# Changing a minibinder against a DUF167 domain-containing protein

Target, a DUF167 domain-containing protein: MKSINVKVSHGKGGISEEEGFIRVHTMEPRENNRANIDVKRQISKYYQVPFTCIRIISGQRSKNKIVEIDL

Starting minibinder: GISVEELKEILRKLLEKGHEAAKNAKSEDEIFDAVADFAENVGKVLKVVAKSEETEDRAEAEVNHLALLVLKGEMSNEEFIDIVVKALSQ

Predicted complex (target, then binder):
């Protein structure tokens, strides 16, 4: 089980690794669950882990999230 | 406000729509679009019925986690509903 800090930004650009966190760009509106599904899908592809192993454990409606990956 | 049973019936109708969209999906992109649409629609209901931001977040976290599983048939509709309702009541 691994926790990562995620910062979400609106726009194109995918995922970049920064010091202490990853930044995920999404075109989805920040206020709804669509953005969170997109963020998890991007993380799934980036780390090559199943979508169902990824859980947002903090920051559901925030651009600052804690994400848990349970392998 | 609405009763627990009224909430469950709303969730059943949303699940029916989500299952139909997932069943008709012909690509991974369309599957995840169906999942995202479903999660968004449930989230709109949670925003209306939750009694606090904390309970809304807890319920939304469960929806976000379980949406793909329930629409794939790997979790039953009623199990999903019970988990969401429990999250709202804590």
């Amino acid at each position: 089980m691994k926790s990562i800090n995620v910062k979400v930004s609106h726009g194109k650009g995918g995922i970049s690794e920064e010091e202490g966190f990853i930044r995920v760009h999404t075109m989805e509106p920040r206020e709804n669950n669509r953005a969170n599904i997109d963020v998890k899908r991007q993380i799934s592809k980036y780390y090559q882990v199943p979508f169902t192993c990824i859980r947002i454990i903090s920051g559901q409606r925030s651009k600052n999230k804690i994400v848990e990956i349970d392998l | 406000g609405i009763s627990v049973e009224e909430l469950k019936e709303i969730l059943r109708k949303l699940l029916e729509k989500g299952h139909e969209a997932a069943k008709n999906a012909k690509s991974e992109d369309e599957i995840f679009d169906a999942v995202a649409d479903f999660a968004e629609n449930v989230g709109k209901v949670l925003k209306v019925v939750a009694k606090s931001e904390e309970t809304e977040d807890r319920a939304e976290a469960e929806v976000n986690h379980l949406a793909l599983l329930v629409l794939k048939g790997e979790m039953s509709n009623e199990e999903f509903i019970d988990i969401v309702v429990k999250a709202l009541s804590q």

All structures and effects described here come from computation, not from experiment.

## L68R

Binder Leu68, on helix 3, packs against target Phe51. What does arginine do here?

Prediction: The variant is less likely to bind than the starting design, by the model. Arg68 still meets Phe51, but a charged side chain probably suits this aromatic surface less well. Binder Glu28 also loses its salt bridge to target Arg41.

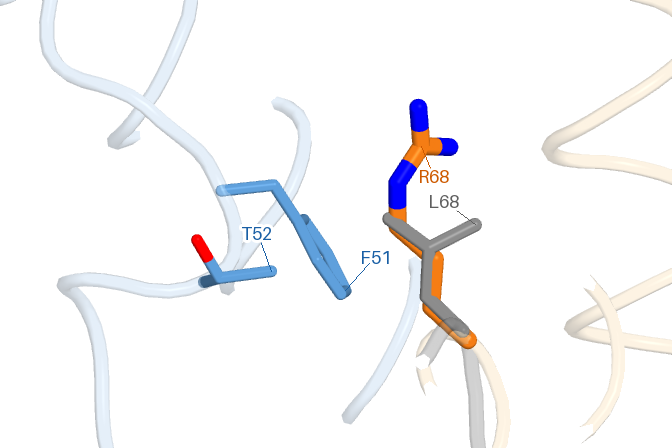
L68R beside target Phe51 and Thr52, with the old side chain gray, the new one orange and target residues blue. These views use one predicted model apiece and draw its polar contacts as dashes; the discussion ignores those that don't recur across predictions.

## E60Q

Binder Glu60, on helix 3, only grazes target Asn33, Gln60 and Arg61. What follows from replacing its acid with an amide?

Prediction: Predicted affinity is essentially unchanged. The new glutamine hydrogen-bonds to target Asn33, which apparently brings no net gain. The starting design remains the current lead.

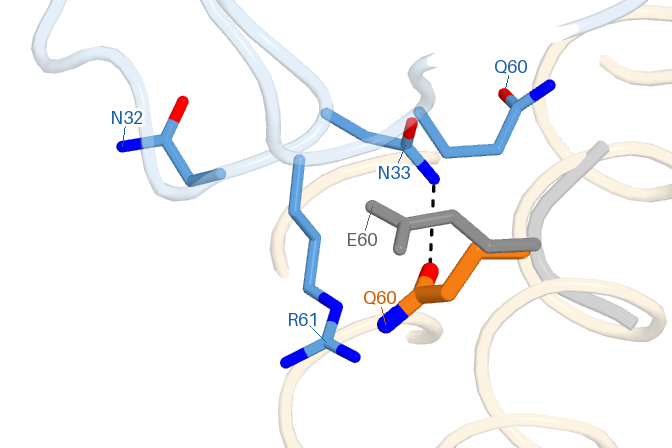
E60Q with target Asn33, Gln60 and Arg61.

## E53K and H65K

On binder helix 3, Glu53 packs against target Arg61 and forms a salt bridge with it, while His65 packs against and hydrogen-bonds to target Arg55. How do two lysines fare?

Prediction: Predicted affinity decreases sharply. Each lysine puts positive charge near a target arginine, and binder Glu62 loses its salt bridge to Arg55. Repulsion and lost polar bonds are plausible causes, though neither change is tested alone.

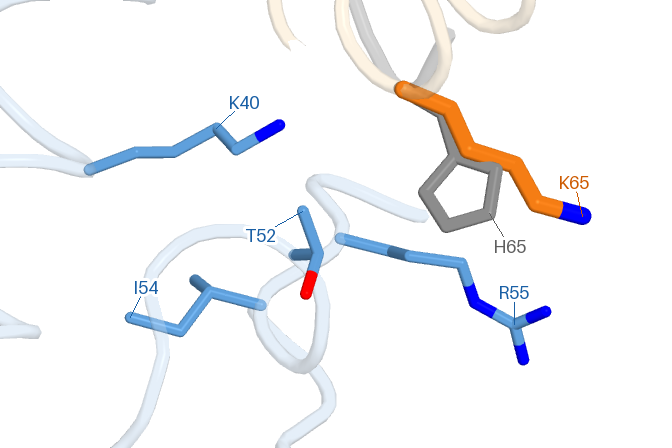
H65K with target Thr52, Ile54 and Arg55.

## E28L and F32W

On binder helix 2, Glu28 forms a salt bridge with target Arg41, and Phe32 rests against target Arg41 and Phe51. What happens with leucine and tryptophan in their places?

Prediction: By the model, this variant is much less likely to bind. Leu28 finds no stable partner. Trp32 keeps the old contacts and reaches target Ile37, but binder Ala36 loses touch with that residue. The extra bulk seems not to repay the missing charge pair.

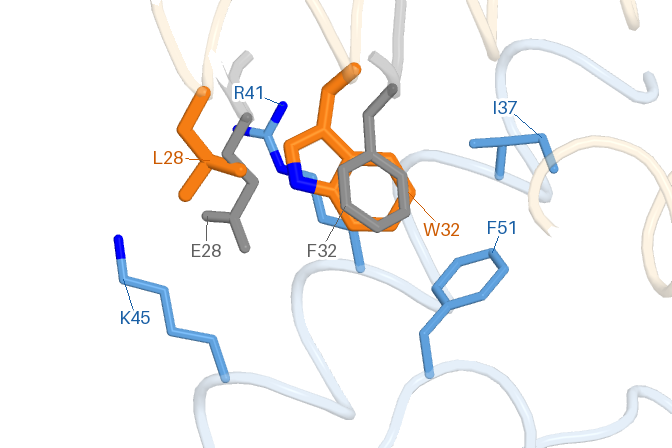
F32W and E28L with target Ile37, Arg41 and Phe51.

## E53R and E60D

Binder Glu53 pairs with target Arg61, while binder Glu60 lies at the fringe of target Asn33, Gln60 and Arg61. What is the effect of reversing the first charge and shortening the second side chain?

Prediction: Predicted affinity increases, and this variant becomes the current lead. Asp60 hydrogen-bonds to Asn33 and forms a salt bridge with Arg61, while Arg53 puts a like charge near Arg61. The shorter acid may be placed well enough to outweigh that repulsion, but the gain belongs to the pair.

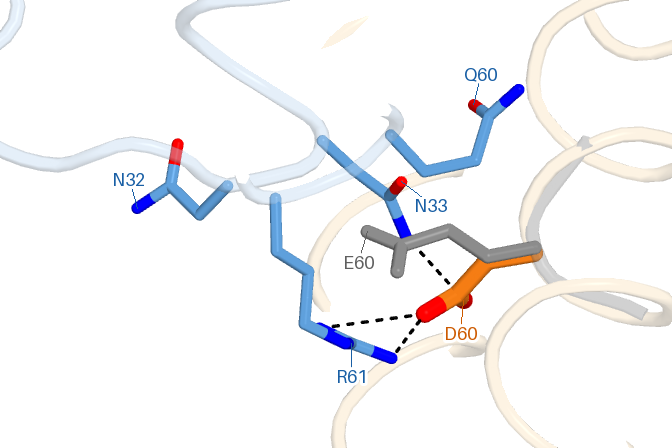
E60D with target Asn33, Gln60 and Arg61.

## F32W and E56L

Binder Phe32 contacts target Arg41 and Phe51, and binder Glu56, on helix 3, has both packing and a salt bridge with target Arg61. How do tryptophan and leucine compare?

Prediction: The variant is less likely to bind than the current lead, by the model. Trp32 again reaches Ile37, and Leu56 lies against Arg61 without pairing its charge. The binder's Glu28 also loses its bridge to target Arg41. Two lost salt bridges may outweigh new contacts, including those from binder Glu40 to target Asn32 and Asn33.

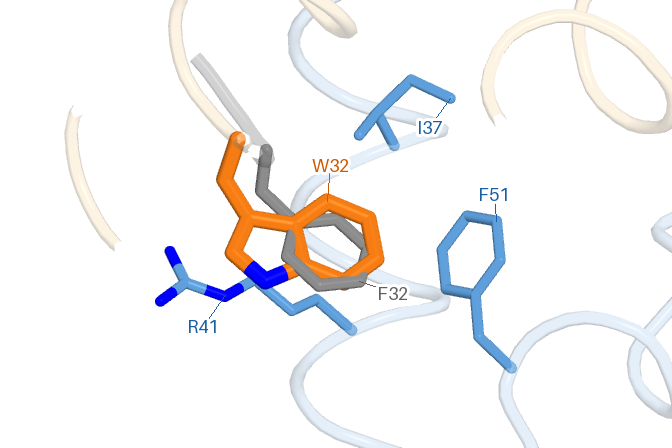
F32W with target Ile37, Arg41 and Phe51.

## A39R

Binder Ala39, on helix 2, sits against target Asn33 and hydrogen-bonds to it through the backbone. What does arginine bring?

Prediction: There is a large decrease in predicted affinity, and the binder can no longer be placed with confidence. A long side chain probably has no room where the helix approaches the target so closely.

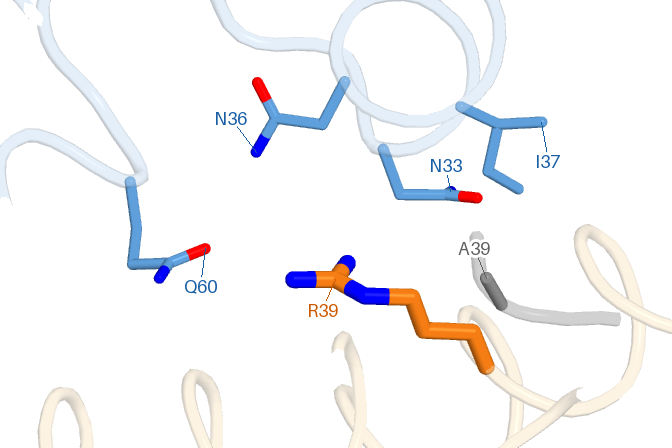
A39R with target Asn33, Asn36 and Ile37.

## A39Y and D57E

Binder Ala39 contacts target Asn33, and binder Asp57, on helix 3, forms a salt bridge with target Arg61. What results from tyrosine at the first position and a longer acid at the second?

Prediction: The model makes this variant far less likely to bind. Tyr39 packs against target Asn33 and Ile37 and hydrogen-bonds to Asn36, but the backbone bond is gone. Glu57 only brushes Arg61, and binder Glu40 stops packing against target Arg34. Crowding at position 39 would fit the arginine result, although D57E may also contribute.

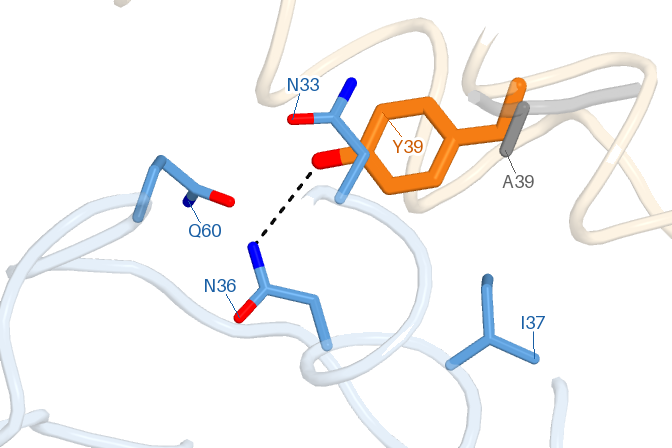
A39Y with target Asn33, Asn36 and Ile37.

## D57F

Binder Asp57 pairs with target Arg61. How does an aromatic ring do in its place?

Prediction: Predicted affinity decreases. Phe57 packs against Arg61, and binder Glu40 gains contacts with target Asn32 and Asn33. Rings can interact well with arginine, but this site appears to prefer the small acid.

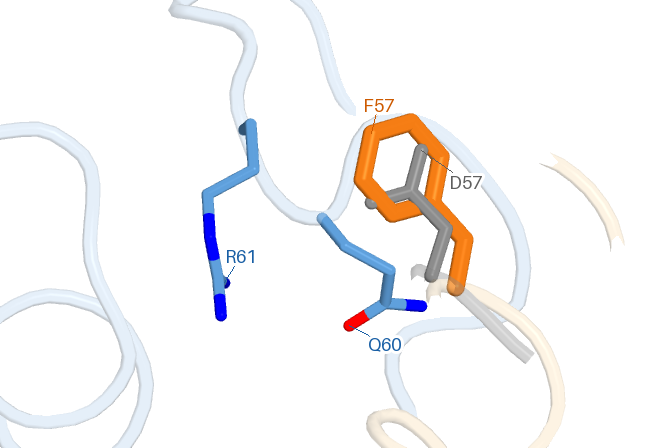
D57F with target Gln60 and Arg61.

## D33A and G43W

On binder helix 2, Asp33 forms a salt bridge with target Arg34, and Gly43 has only marginal contact with target Asn33. What do alanine and tryptophan do here?

Prediction: Binding is less likely, by the model. Trp43 packs against target Arg61, while Ala33 hardly reaches Arg34. Binder Glu40 gains a salt bridge to Arg61 but stops packing against Arg34. A looser hold on Arg34 may be the cost, though the two changes cannot be separated.

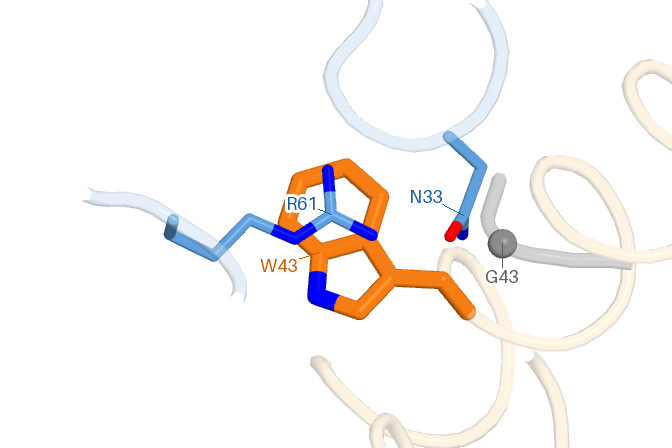
G43W with target Asn33 and Arg61.

## E40K and E56D

Binder Glu40, on helix 2, packs and pairs with target Arg34, as binder Glu56 does with target Arg61. What comes of reversing one charge and shortening the other acid?

Prediction: Predicted affinity decreases steeply, and no reliable bound arrangement emerges. Lys40 would be expected to repel Arg34, and Asp56 might fall short of Arg61, but there are no dependable contacts to confirm either idea.

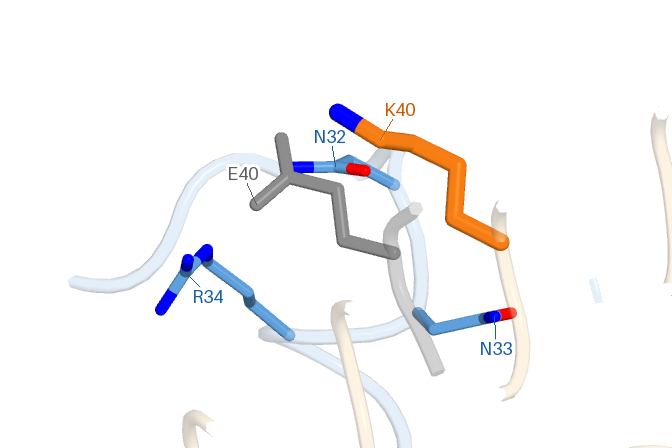
E40K with target Asn32, Asn33 and Arg34.

## E28D and A61V

Binder Glu28 pairs with target Arg41, and binder Ala61, on helix 3, lies against target Gln60. How does the design respond to aspartate and valine?

Prediction: It is much less likely to bind, by the model, and its position on the target becomes uncertain. Branched valine may crowd Gln60, and aspartate may be too short for Arg41. Either or both could be responsible.

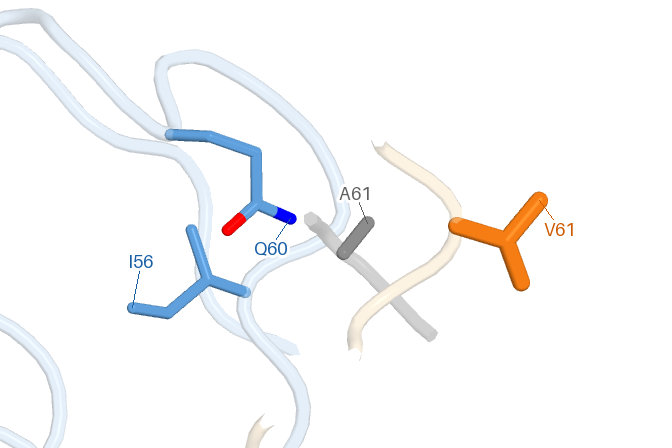
A61V with target Ile56 and Gln60.

## E40D

Binder Glu40 has packing and a salt bridge with target Arg34. What happens when it is one carbon shorter?

Prediction: Predicted affinity stays about level, and the current lead is kept. Asp40 still packs against Arg34 and trades the salt bridge for a hydrogen bond to target Asn32, seemingly an even exchange.

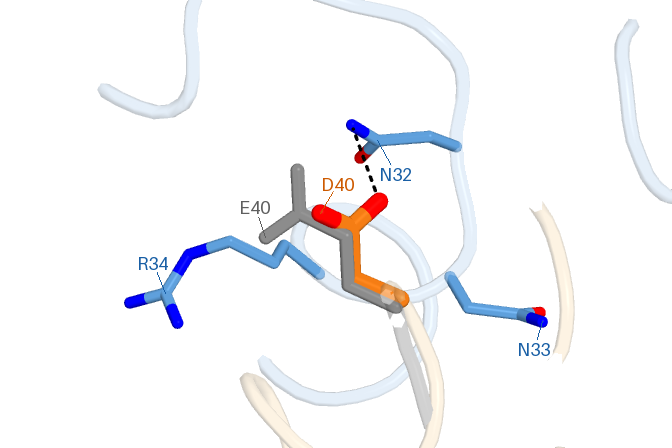
E40D with target Asn32, Asn33 and Arg34.

## A61G

Binder Ala61 packs against target Gln60. What is the effect of removing its methyl group?

Prediction: The variant is more likely to bind, by the model, and becomes the current lead, with E53R and E60D retained. Gly61 scarcely touches Gln60, but binder Asp57 now hydrogen-bonds to that residue's backbone. Binder Glu40 gains contacts with target Asn32 and the Asn33 backbone, and binder Arg53 is no longer close to target Arg61. The freed space may let the target loop settle better, consistent with the poor result of the valine-containing variant.

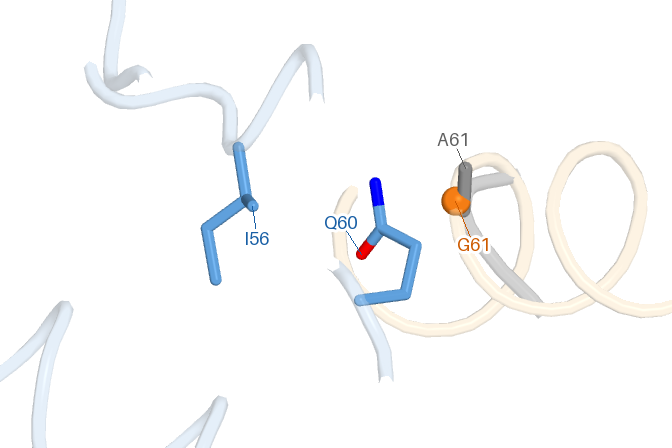
A61G with target Ile56 and Gln60.

## D57Y

In the current lead, binder Asp57 packs against target Gln60 and hydrogen-bonds to its backbone. How does tyrosine fare?

Prediction: Predicted affinity decreases greatly, with no trustworthy placement of the binder. The ring probably disrupts a close polar fit against the loop. Phenylalanine, and glutamate as part of a pair, also lowered predicted affinity here.

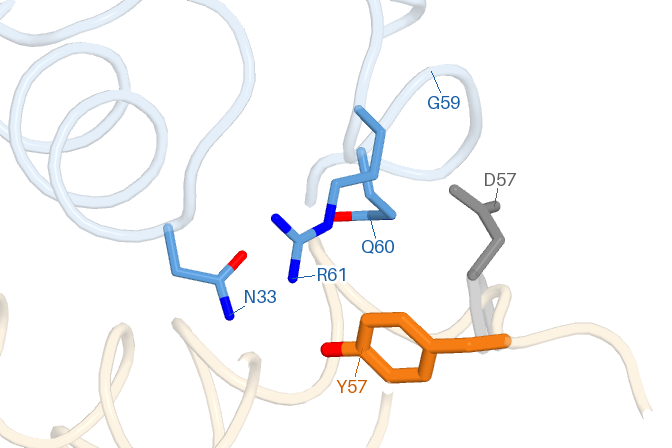
D57Y laid onto the earlier design's pose, with target Gly59, Gln60 and Arg61.

## L69H

Binder Leu69, on helix 3, rests against target Thr52. What does histidine do here?

Prediction: By the model, the variant is less likely to bind. His69 still packs against Thr52, so the contacts do not explain the decrease. A polar ring may fit less snugly than leucine.

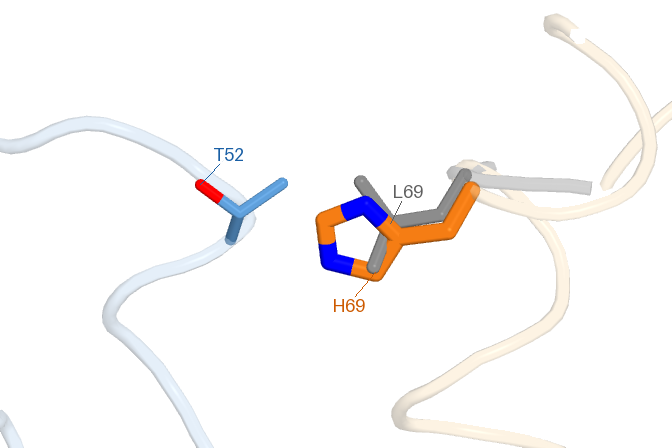
L69H with target Thr52.

## E28D and L69P

Binder Glu28 forms a salt bridge with target Arg41, and binder Leu69 contacts target Thr52. What follows from aspartate and proline at these positions?

Prediction: There is a decrease in predicted affinity. Both new residues nearly lose their partners, and proline may also distort helix 3. Binder Asp57 regains its bridge to target Arg61, apparently without making up the loss. The binder keeps a defined pose, which hints that valine contributed to the larger decrease with E28D and A61V, though the parent designs differ.

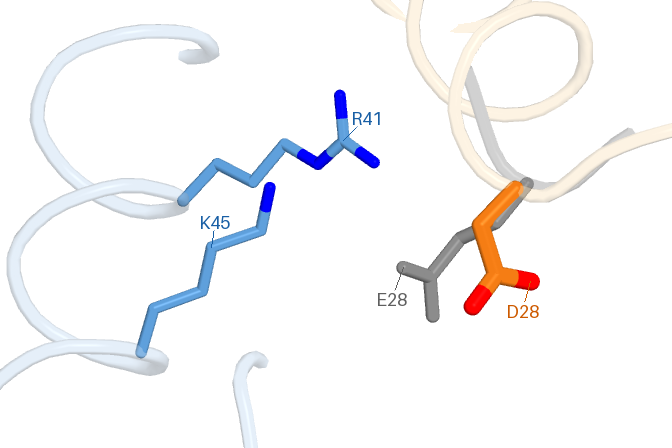
E28D with target Arg41 and Lys45.

## The resulting design

The best design overall carries E53R, E60D and A61G. It is more likely to bind than the starting design, by the model, and its interface is predicted with confidence.

Final sequence: GISVEELKEILRKLLEKGHEAAKNAKSEDEIFDAVADFAENVGKVLKVVAKSRETEDRADGEVNHLALLVLKGEMSNEEFIDIVVKALSQ

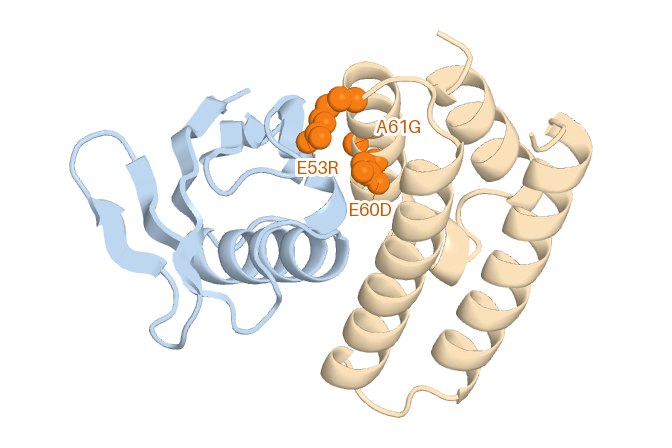
The final complex, with the target pale blue, the binder pale orange and the side chains that differ from the start as orange spheres.

## What this target wants

The predictions favor acidic binder residues facing the target's arginines: Glu28 and Asp29 at Arg41, Asp33 and Asp37 at Arg34, Glu56 and Asp60 at Arg61, and Glu62 at Arg55. Length appears to matter, with glutamate preferred at binder position 28 and aspartate at 57, while 40 accepts either. Binder His65 and Asn64 add hydrogen bonds, the former to target Arg55 and the latter to target Asn33, Lys40 and Gln60.

Nonpolar binder residues supply packing: Phe32 and Leu68 at target Phe51, Val35 and Ala36 at target Ile37, and Leu69 at target Thr52. Close to target Asn33 and Gln60, the predictions favor very small residues, namely binder Ala39 and Gly61.

They disfavor bulk at binder positions 39 and 57, polar replacements for the two leucines, and trading salt bridges for hydrophobic contacts. Variants that add positive charge generally do poorly too, the exception being E53R together with E60D.